Engineer: The target is an Hpt domain-containing protein from Spirochaetota.

Target sequence: MMTVNTAEALARLDDDREIYEELIEAFLQDSPADMNNLRTAVSALDMVKIAYHAHKIKGAALTLGAERLSNCAEILEKAARKEEAADYPALFRDMEAEYTTAAEELASFNRSR

Starting minibinder: MSEEELRRALYRPILPLLIRELFSYLFYVSLPARDAIDDGDDDEVVKEIHFRAQRDYVPIIQRMRSLFQ

Co-folded model of the target and the binder:
Amino acid sequence: MMTVNTAEALARLDDDREIYEELIEAFLQDSPADMNNLRTAVSALDMVKIAYHAHKIKGAALTLGAERLSNCAEILEKAARKEEAADYPALFRDMEAEYTTAAEELASFNRSR
Amino acid sequence: MSEEELRRALYRPILPLLIRELFSYLFYVSLPARDAIDDGDDDEVVKEIHFRAQRDYVPIIQRMRSLFQ
């Protein structure tokens, strides 16, 4: 079962596949750097940067229909904003797993005409 | 090449960039999320701001695309 709800995401875009596919392409192009920046911020426990990069991925995931990724990003963002005592590496690993799954599903969507 | 064909050739490559820029603005903190985050923990407000902006961007993009056809 796919984790990305492409039908719901398309519906929010007026079923405009050209827009959706372009957004997927932009996400796949830009998100590896965002994930690397987030990884570095987590290693440094830089709460401002953790919140910033997690927020960015959350927004893209919401638009694309990647709800599980969005939820993981939200948890990490909120923990960082509140400066909670949390296992930030574990929260990032959960997010990274969902990112990998969502990115593969989105790439597959663009390959299937 | 007609004037219309030249205009289309110059502006059609801009549409993907416009799509990316408008949604990049939505994805980053510079439009809806900064104010909502400052208000605290209401995730439903953040989502509503996000999806409302998205709903507004779509017809803008569609209109721009029709101008290039």
């Amino acid at each position: 079962m796919m984790t990305v709800n492409t039908a719901e995401a398309l519906a929010r875009l007026d079923d405009d596949r050209e827009i959706y596919e372009e957004l997927i392409e932009a996400f796949l192009q830009d998100s590896p750097a965002d994930m690397n920046n987030l990884r570095t911020a987590v290693s440094a426990l830089d709460m401002v940067k953790i919140a910033y990069h997690a927020h960015k991925i959350k927004g893209a995931a919401l638009t694309l229909g990647a709800e599980r990724l969005s939820n993981c990003a939200e948890i990490l963002e909120k923990a960082a904003r509140k400066e909670e005592a949390a296992d930030y590496p574990a929260l990032f690993r959960d997010m990274e797993a969902e990112y990998t799954t969502a990115a593969e599903e989105l790439a597959s969507f663009n390959r299937s005409r | 090449m007609s004037e219309e064909e030249l205009r289309r050739a110059l502006y059609r490559p801009i549409l993907p960039l416009l799509i990316r820029e408008l949604f990049s603005y939505l994805f980053y903190v510079s439009l809806p999320a900064r104010d909502a985050i400052d208000d605290g923990d209401d995730d439903e407000v953040v989502k509503e701001i996000h999806f409302r902006a998205q709903r507004d961007y779509v017809p803008i993009i569609q209109r721009m695309r029709s101008l290039f056809q």

Analyst: Every structure and every effect on binding here is a computed prediction, not a measurement.

Engineer: Tighter or looser binding after mutating the binder's aspartate 41 to tyrosine and isoleucine 61 to serine?

Analyst: Far looser, by prediction. Originally, the binder's loop residue Asp41 forms a salt bridge with target Lys82, and Ile61 in helix 2 rests against target Ile19. The variant cannot be placed reliably, and losing either the charge or the hydrophobic contact could be responsible.

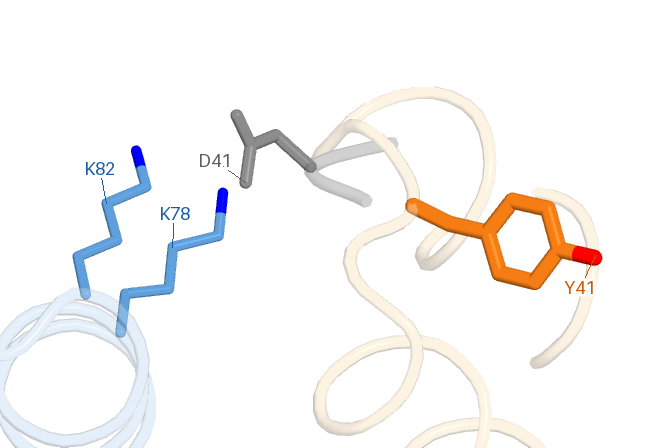
Aspartate 41 to tyrosine, overlaid on the earlier pose, with the old side chain gray, the new one orange, and target Lys78 and Lys82 blue. Only one of the repeated predictions is pictured each time, with dashes for its possible hydrogen bonds; the text follows the consensus of the predictions, so the two can differ.

Engineer: Would a variant with arginine 20 to tyrosine, isoleucine 37 to leucine and arginine 65 to alanine be preferred over the start?

Analyst: No, the start is predicted to bind far better. Its Arg20, in helix 1, reaches target Glu22, Ala26 and Gln29, while Arg65 pairs with target Asp16 and Glu18. Binder Ile37 has no lasting contact. No dependable pose emerges, plausibly because this acidic surface loses its positive partners.

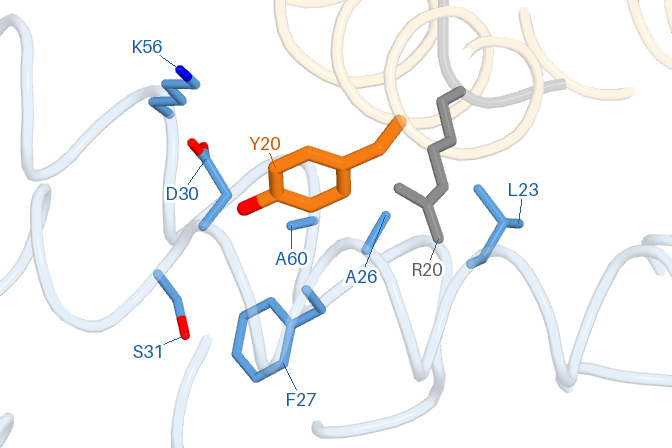
Arginine 20 to tyrosine, with target residues including Ala26, Phe27 and Asp30.

Engineer: Do phenylalanine 23 to arginine and aspartate 43 to valine strengthen binding?

Analyst: No, predicted binding gets weaker. Binder Phe23 lies among target Leu13, Ile19, Leu23 and Thr63, a largely nonpolar patch that probably suits a ring better than a charge. Arginine touches only target Glu22 and Leu23. Valine also gives up the salt bridge to target Lys78, so either mutation could matter.

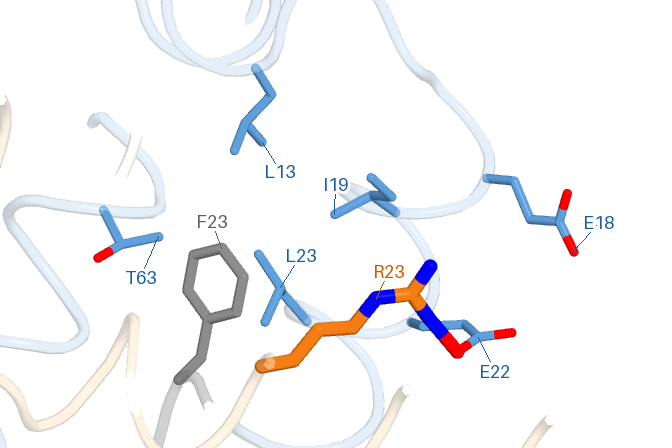
Phenylalanine 23 to arginine, with target Leu13, Ile19, Glu22, Leu23 and Thr63.

Engineer: Do aspartate 43 to tyrosine, phenylalanine 51 to aspartate and arginine 65 to histidine reduce affinity?

Analyst: Yes, computed affinity drops sharply, and the pose becomes uncertain. The mutations remove the binder's charged partners for target Lys78, Asp16 and Glu18, along with the ring covering target Arg12 and Leu62. Their effects cannot be separated.

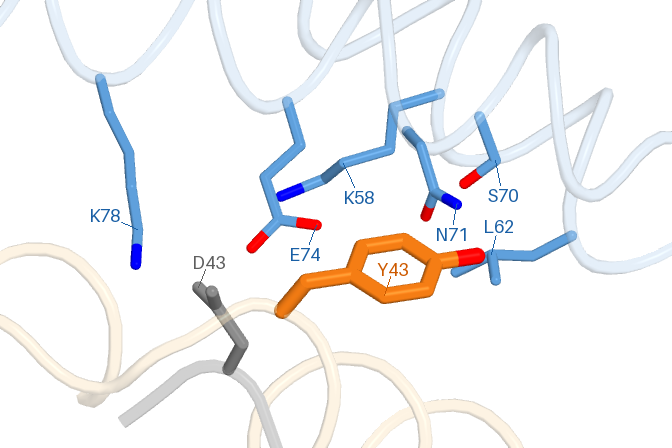
Aspartate 43 to tyrosine, overlaid on the earlier pose, with target residues including Glu74 and Lys78.

Engineer: Should valine 58 to alanine be considered a gain-of-binding variant?

Analyst: No, it is predicted to lose heavily. Binder Val58, in helix 2, sits against target Leu13, and with alanine there is no trustworthy pose. The smaller side chain presumably falls short of that leucine.

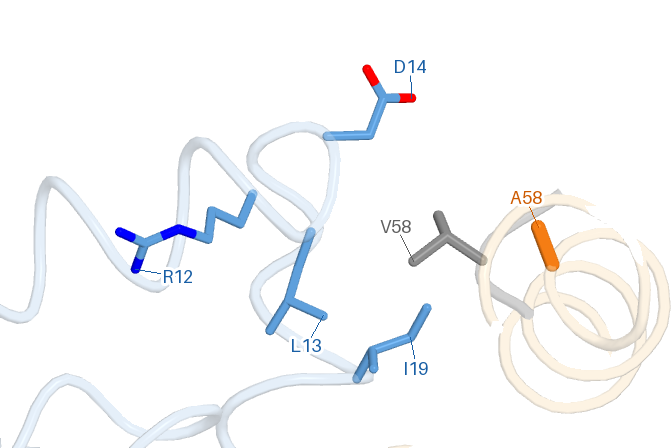
Valine 58 to alanine, overlaid on the earlier pose, with target Arg12, Leu13, Asp14 and Ile19.

Engineer: True or false: phenylalanine 51 to asparagine would cost some binding.

Analyst: True, modelled binding declines. Asparagine still touches target Arg12 but leaves Leu62, and binder Gln54 slips off target Leu13. A small polar group seems a poor substitute for a broad hydrophobic ring.

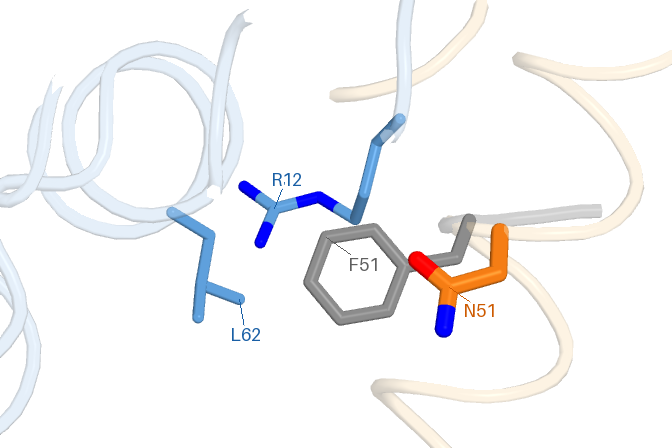
Phenylalanine 51 to asparagine, with target Arg12 and Leu62.

Engineer: Tighter or looser after arginine 20 to asparagine and isoleucine 61 to glutamate?

Analyst: Much looser in the prediction, with no reliable placement. Asparagine cannot replace the salt bridge to target Glu22, and glutamate brings charge to where isoleucine met target Ile19. Either may hurt. The start remains the best design so far.

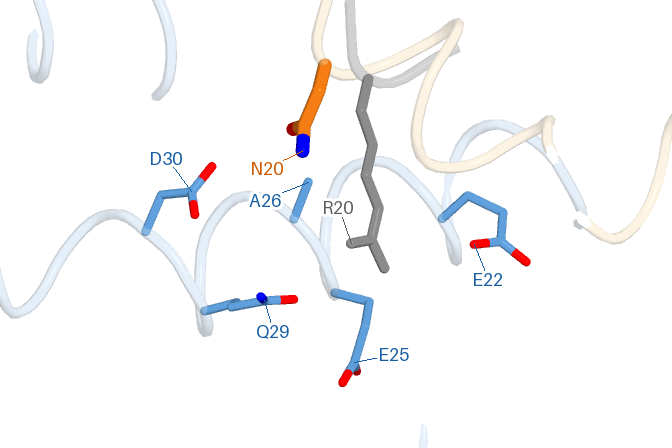
Arginine 20 to asparagine, with target Glu22, Ala26, Gln29 and Asp30.

Engineer: Would aspartate 39 to glycine with lysine 47 to arginine be preferred over it?

Analyst: Yes, this variant is predicted to bind better, and both mutations carry forward. Binder Arg47 keeps lysine's contact with target Leu62 and adds a salt bridge to Glu67, despite approaching the target's positive Arg12. Binder Phe27 also gains a backbone hydrogen bond to target His55. Position 39 has no steady contact either way, which points toward arginine, although glycine could help by relaxing its loop.

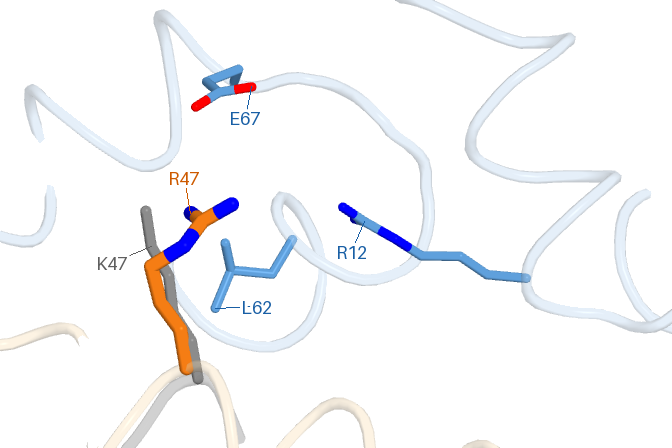
Lysine 47 to arginine, with target Arg12, Leu62 and Glu67.

Engineer: Does phenylalanine 51 to glycine strengthen binding?

Analyst: No, predicted binding gets far weaker. Glycine holds neither target Arg12 nor Leu62, and hydrogen bonds vanish from binder Tyr28 to target Lys56 and from binder Gln54 to target Thr63. Together with asparagine, this suggests the position needs bulk.

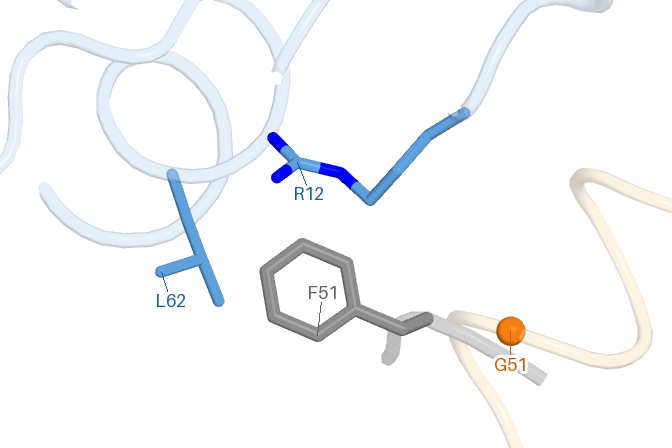
Phenylalanine 51 to glycine, with target Arg12 and Leu62.

Engineer: Do arginine 20 to isoleucine and valine 58 to proline reduce affinity?

Analyst: Yes, expected affinity falls steeply. Beforehand, these binder residues touch target Ala26 and Leu13, respectively; afterward, no convincing pose appears. Proline may distort helix 2, but its effect is not isolated.

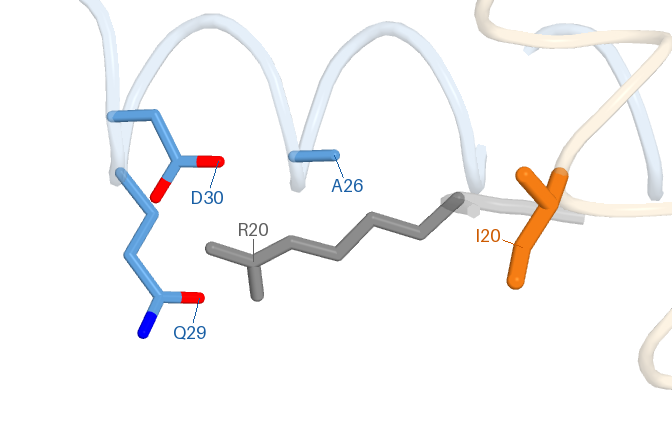
Arginine 20 to isoleucine, overlaid on the earlier pose, with target Ala26, Gln29 and Asp30.

Engineer: Does histidine 50 to leucine count as a gain-of-binding variant?

Analyst: No, it is predicted to lose binding. Binder His50 nestles against target Gly59 and Leu62, hydrogen bonding to the Gly59 backbone and to Thr63. Leucine keeps only the Leu62 contact, so hydrophobic packing apparently cannot replace the ring's polar interactions.

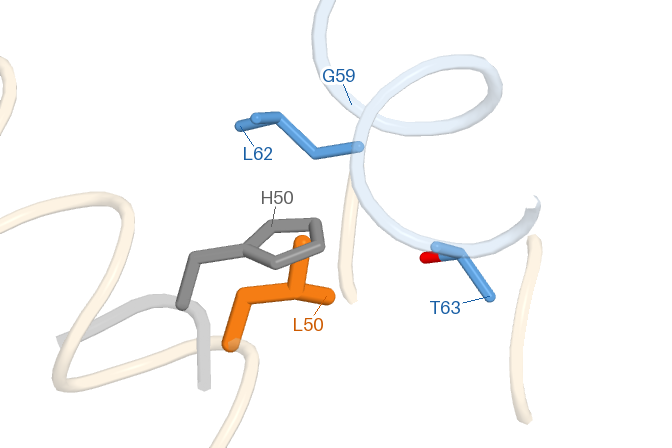
Histidine 50 to leucine, with target Gly59, Leu62 and Thr63.

Engineer: True or false: phenylalanine 23 to glutamine with phenylalanine 51 to aspartate would cost binding.

Analyst: True, and the computed loss is large. Binder Phe23 covers target Leu13, Leu23 and Thr63, while Phe51 covers target Arg12 and Leu62. The variant has no dependable pose, probably because polar replacements match these hydrophobic patches poorly.

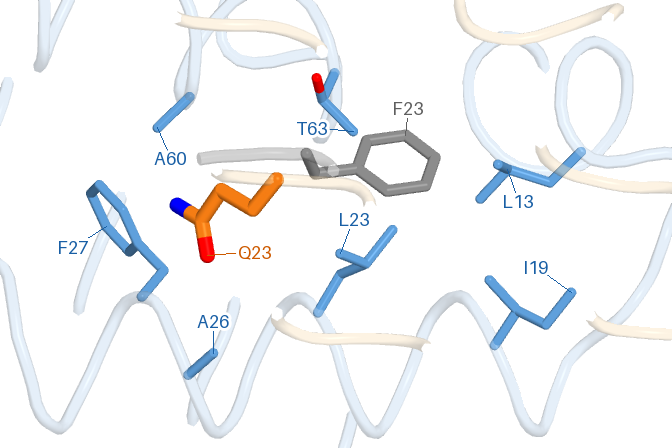
Phenylalanine 23 to glutamine, with target residues including Leu13, Leu23 and Thr63.

Engineer: Tighter or looser after arginine 47 to alanine?

Analyst: Looser, as modelled. Alanine gives up the contact with target Leu62 and the salt bridge to Glu67, and binder Phe27 loses its hydrogen bond to target His55. Those interactions seem to outweigh any repulsion from target Arg12, and the arginine stays.

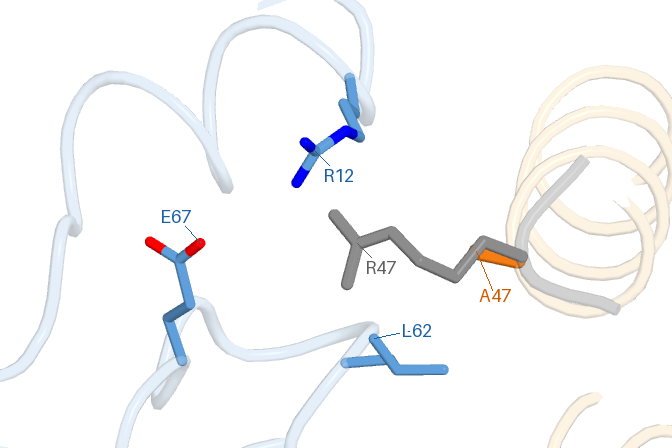
Arginine 47 to alanine, with target Arg12, Leu62 and Glu67.

Engineer: Would phenylalanine 27 to histidine be preferred over the best design so far?

Analyst: Yes, it is predicted to bind better and is kept. This helix 1 residue trades target Gly59, Ala60 and Thr63 for Tyr52, His55 and Lys56, more polar neighbors that may suit histidine. Binder Leu22 gains target Leu23, binder Phe23 shifts from target Leu13 to Ala26, and binder Tyr28 loses contacts with target Tyr52 and Lys56. The benefit could come from this wider rearrangement.

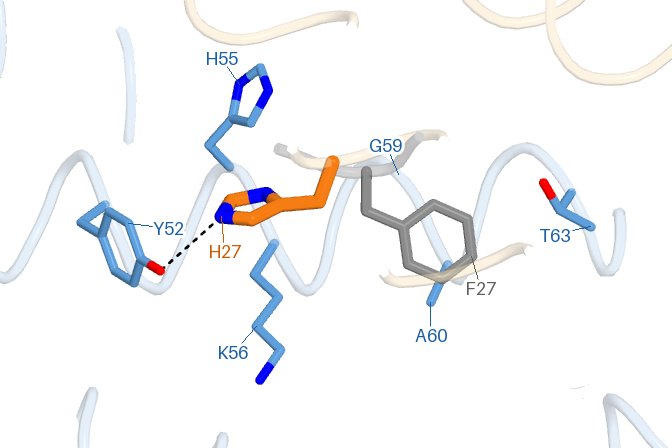
Phenylalanine 27 to histidine, with target Tyr52, His55, Lys56, Gly59, Ala60 and Thr63.

Engineer: Do leucine 31 to alanine and aspartate 43 to valine strengthen binding?

Analyst: No, modelled binding weakens. The binder's loop residue Leu31 touches target Tyr52 and His55, whereas alanine reaches only His55. Valine removes a like charge beside target Glu74 but sacrifices the Lys78 salt bridge. Both variants containing this valine fare worse, though neither isolates it.

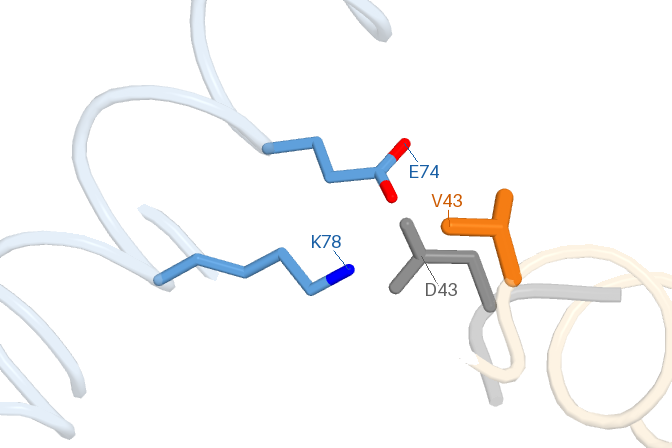
Aspartate 43 to valine, with target Glu74 and Lys78.

Engineer: Do leucine 15 to tyrosine, histidine 50 to tryptophan and phenylalanine 51 to methionine reduce affinity?

Analyst: Yes, predicted affinity decreases greatly. Yet tyrosine lies against target Glu18, which leucine only grazed, and the other replacements keep their predecessors' partners. Binder Asp43 loses its packing against target Lys78, but the contacts do not explain so large a drop.

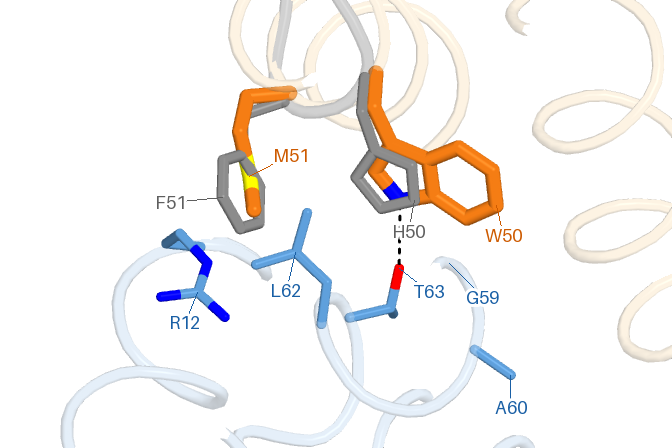
Histidine 50 to tryptophan and phenylalanine 51 to methionine, with target Arg12, Gly59, Leu62 and Thr63.

Engineer: Should arginine 65 to isoleucine be considered a gain-of-binding variant?

Analyst: No, the predicted loss is severe. Salt bridges to target Asp16 and Glu18 give way to a glancing contact with Ile19, and binder Arg20 switches from target Glu22 to Asp30. This lone mutation suggests that charge pairing anchors the end of helix 2.

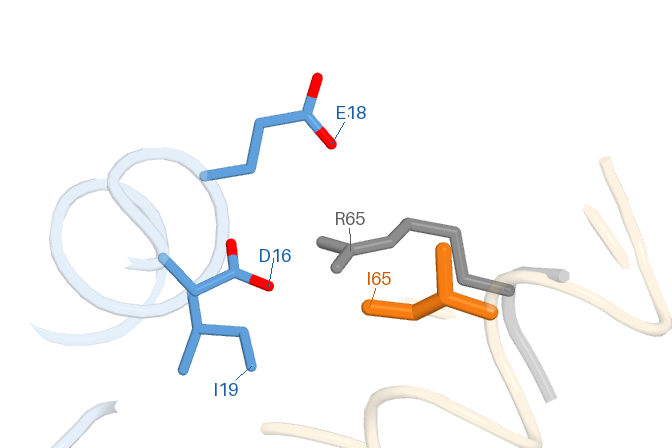
Arginine 65 to isoleucine, with target Asp16, Glu18 and Ile19.

Engineer: True or false: tyrosine 11 to tryptophan, histidine 27 to phenylalanine and methionine 64 to glutamine would cost binding.

Analyst: False; the variant is predicted to gain binding and is kept. Binder Trp11 hydrogen bonds to target Glu18, where tyrosine had no steady contact. Binder Arg8 and Leu15 also engage Glu18, while binder Ile19 and Arg20 release target Ile19 and Glu22, respectively. The restored Phe27 keeps histidine's neighbors and adds a backbone hydrogen bond to target His55. Position 64 makes no lasting contact either way. The cluster around Glu18 may explain the gain, but no single mutation can be credited.

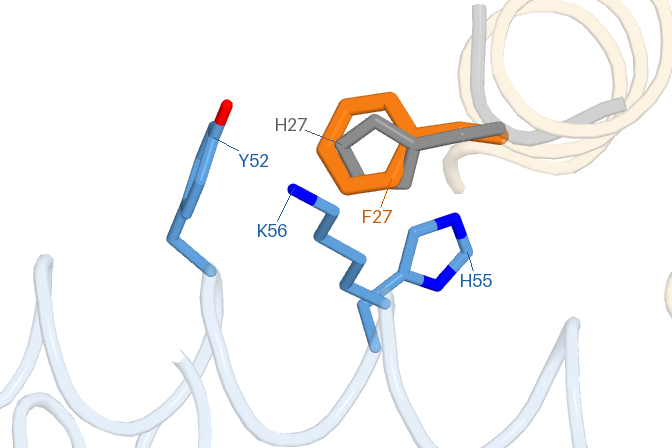
Histidine 27 to phenylalanine, with target Tyr52, His55 and Lys56.

Engineer: Which design is best overall?

Analyst: That last variant, which has a confidently modelled interface and is predicted to bind far better than the start. Its net mutations are tyrosine 11 to tryptophan, aspartate 39 to glycine, lysine 47 to arginine and methionine 64 to glutamine.

Final sequence: MSEEELRRALWRPILPLLIRELFSYLFYVSLPARDAIDGGDDDEVVREIHFRAQRDYVPIIQRQRSLFQ

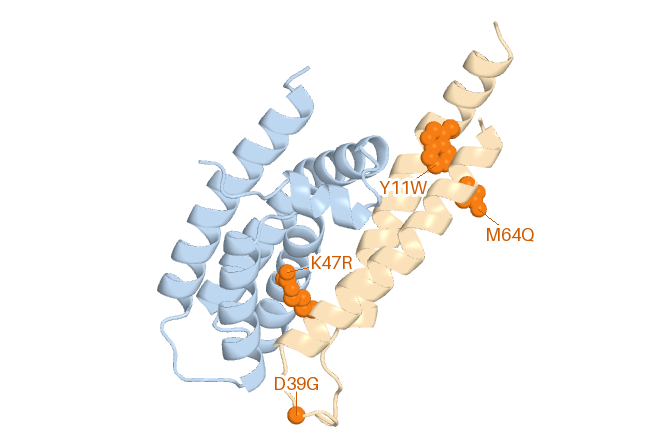
The final complex, with the target pale blue, the binder pale orange, and side chains that differ from the start as orange spheres.

Engineer: What does this target want from a binder?

Analyst: The predictions favor hydrophobic packing supported by hydrogen bonds and matched charges. Single mutations give the clearest evidence along the binder's helix 2: a large ring at 51 over target Arg12 and Leu62, valine at 58 against target Leu13, and histidine at 50 bonding to target Gly59 and Thr63. Arginine is favored at 47, for target Glu67, and at 65, for target Asp16 and Glu18.

On helix 1, either histidine or phenylalanine at 27 can meet target Tyr52, His55 and Lys56, with histidine ahead in the only direct comparison. Combined mutations give more tentative support to binder Trp11, Arg20, Phe23, Leu31, Asp43 and Ile61. The predictions argue against shrinking the hydrophobic contacts or making them small and polar or charged, stripping the arginines or His50's hydrogen bonds, and probably against placing proline within helix 2.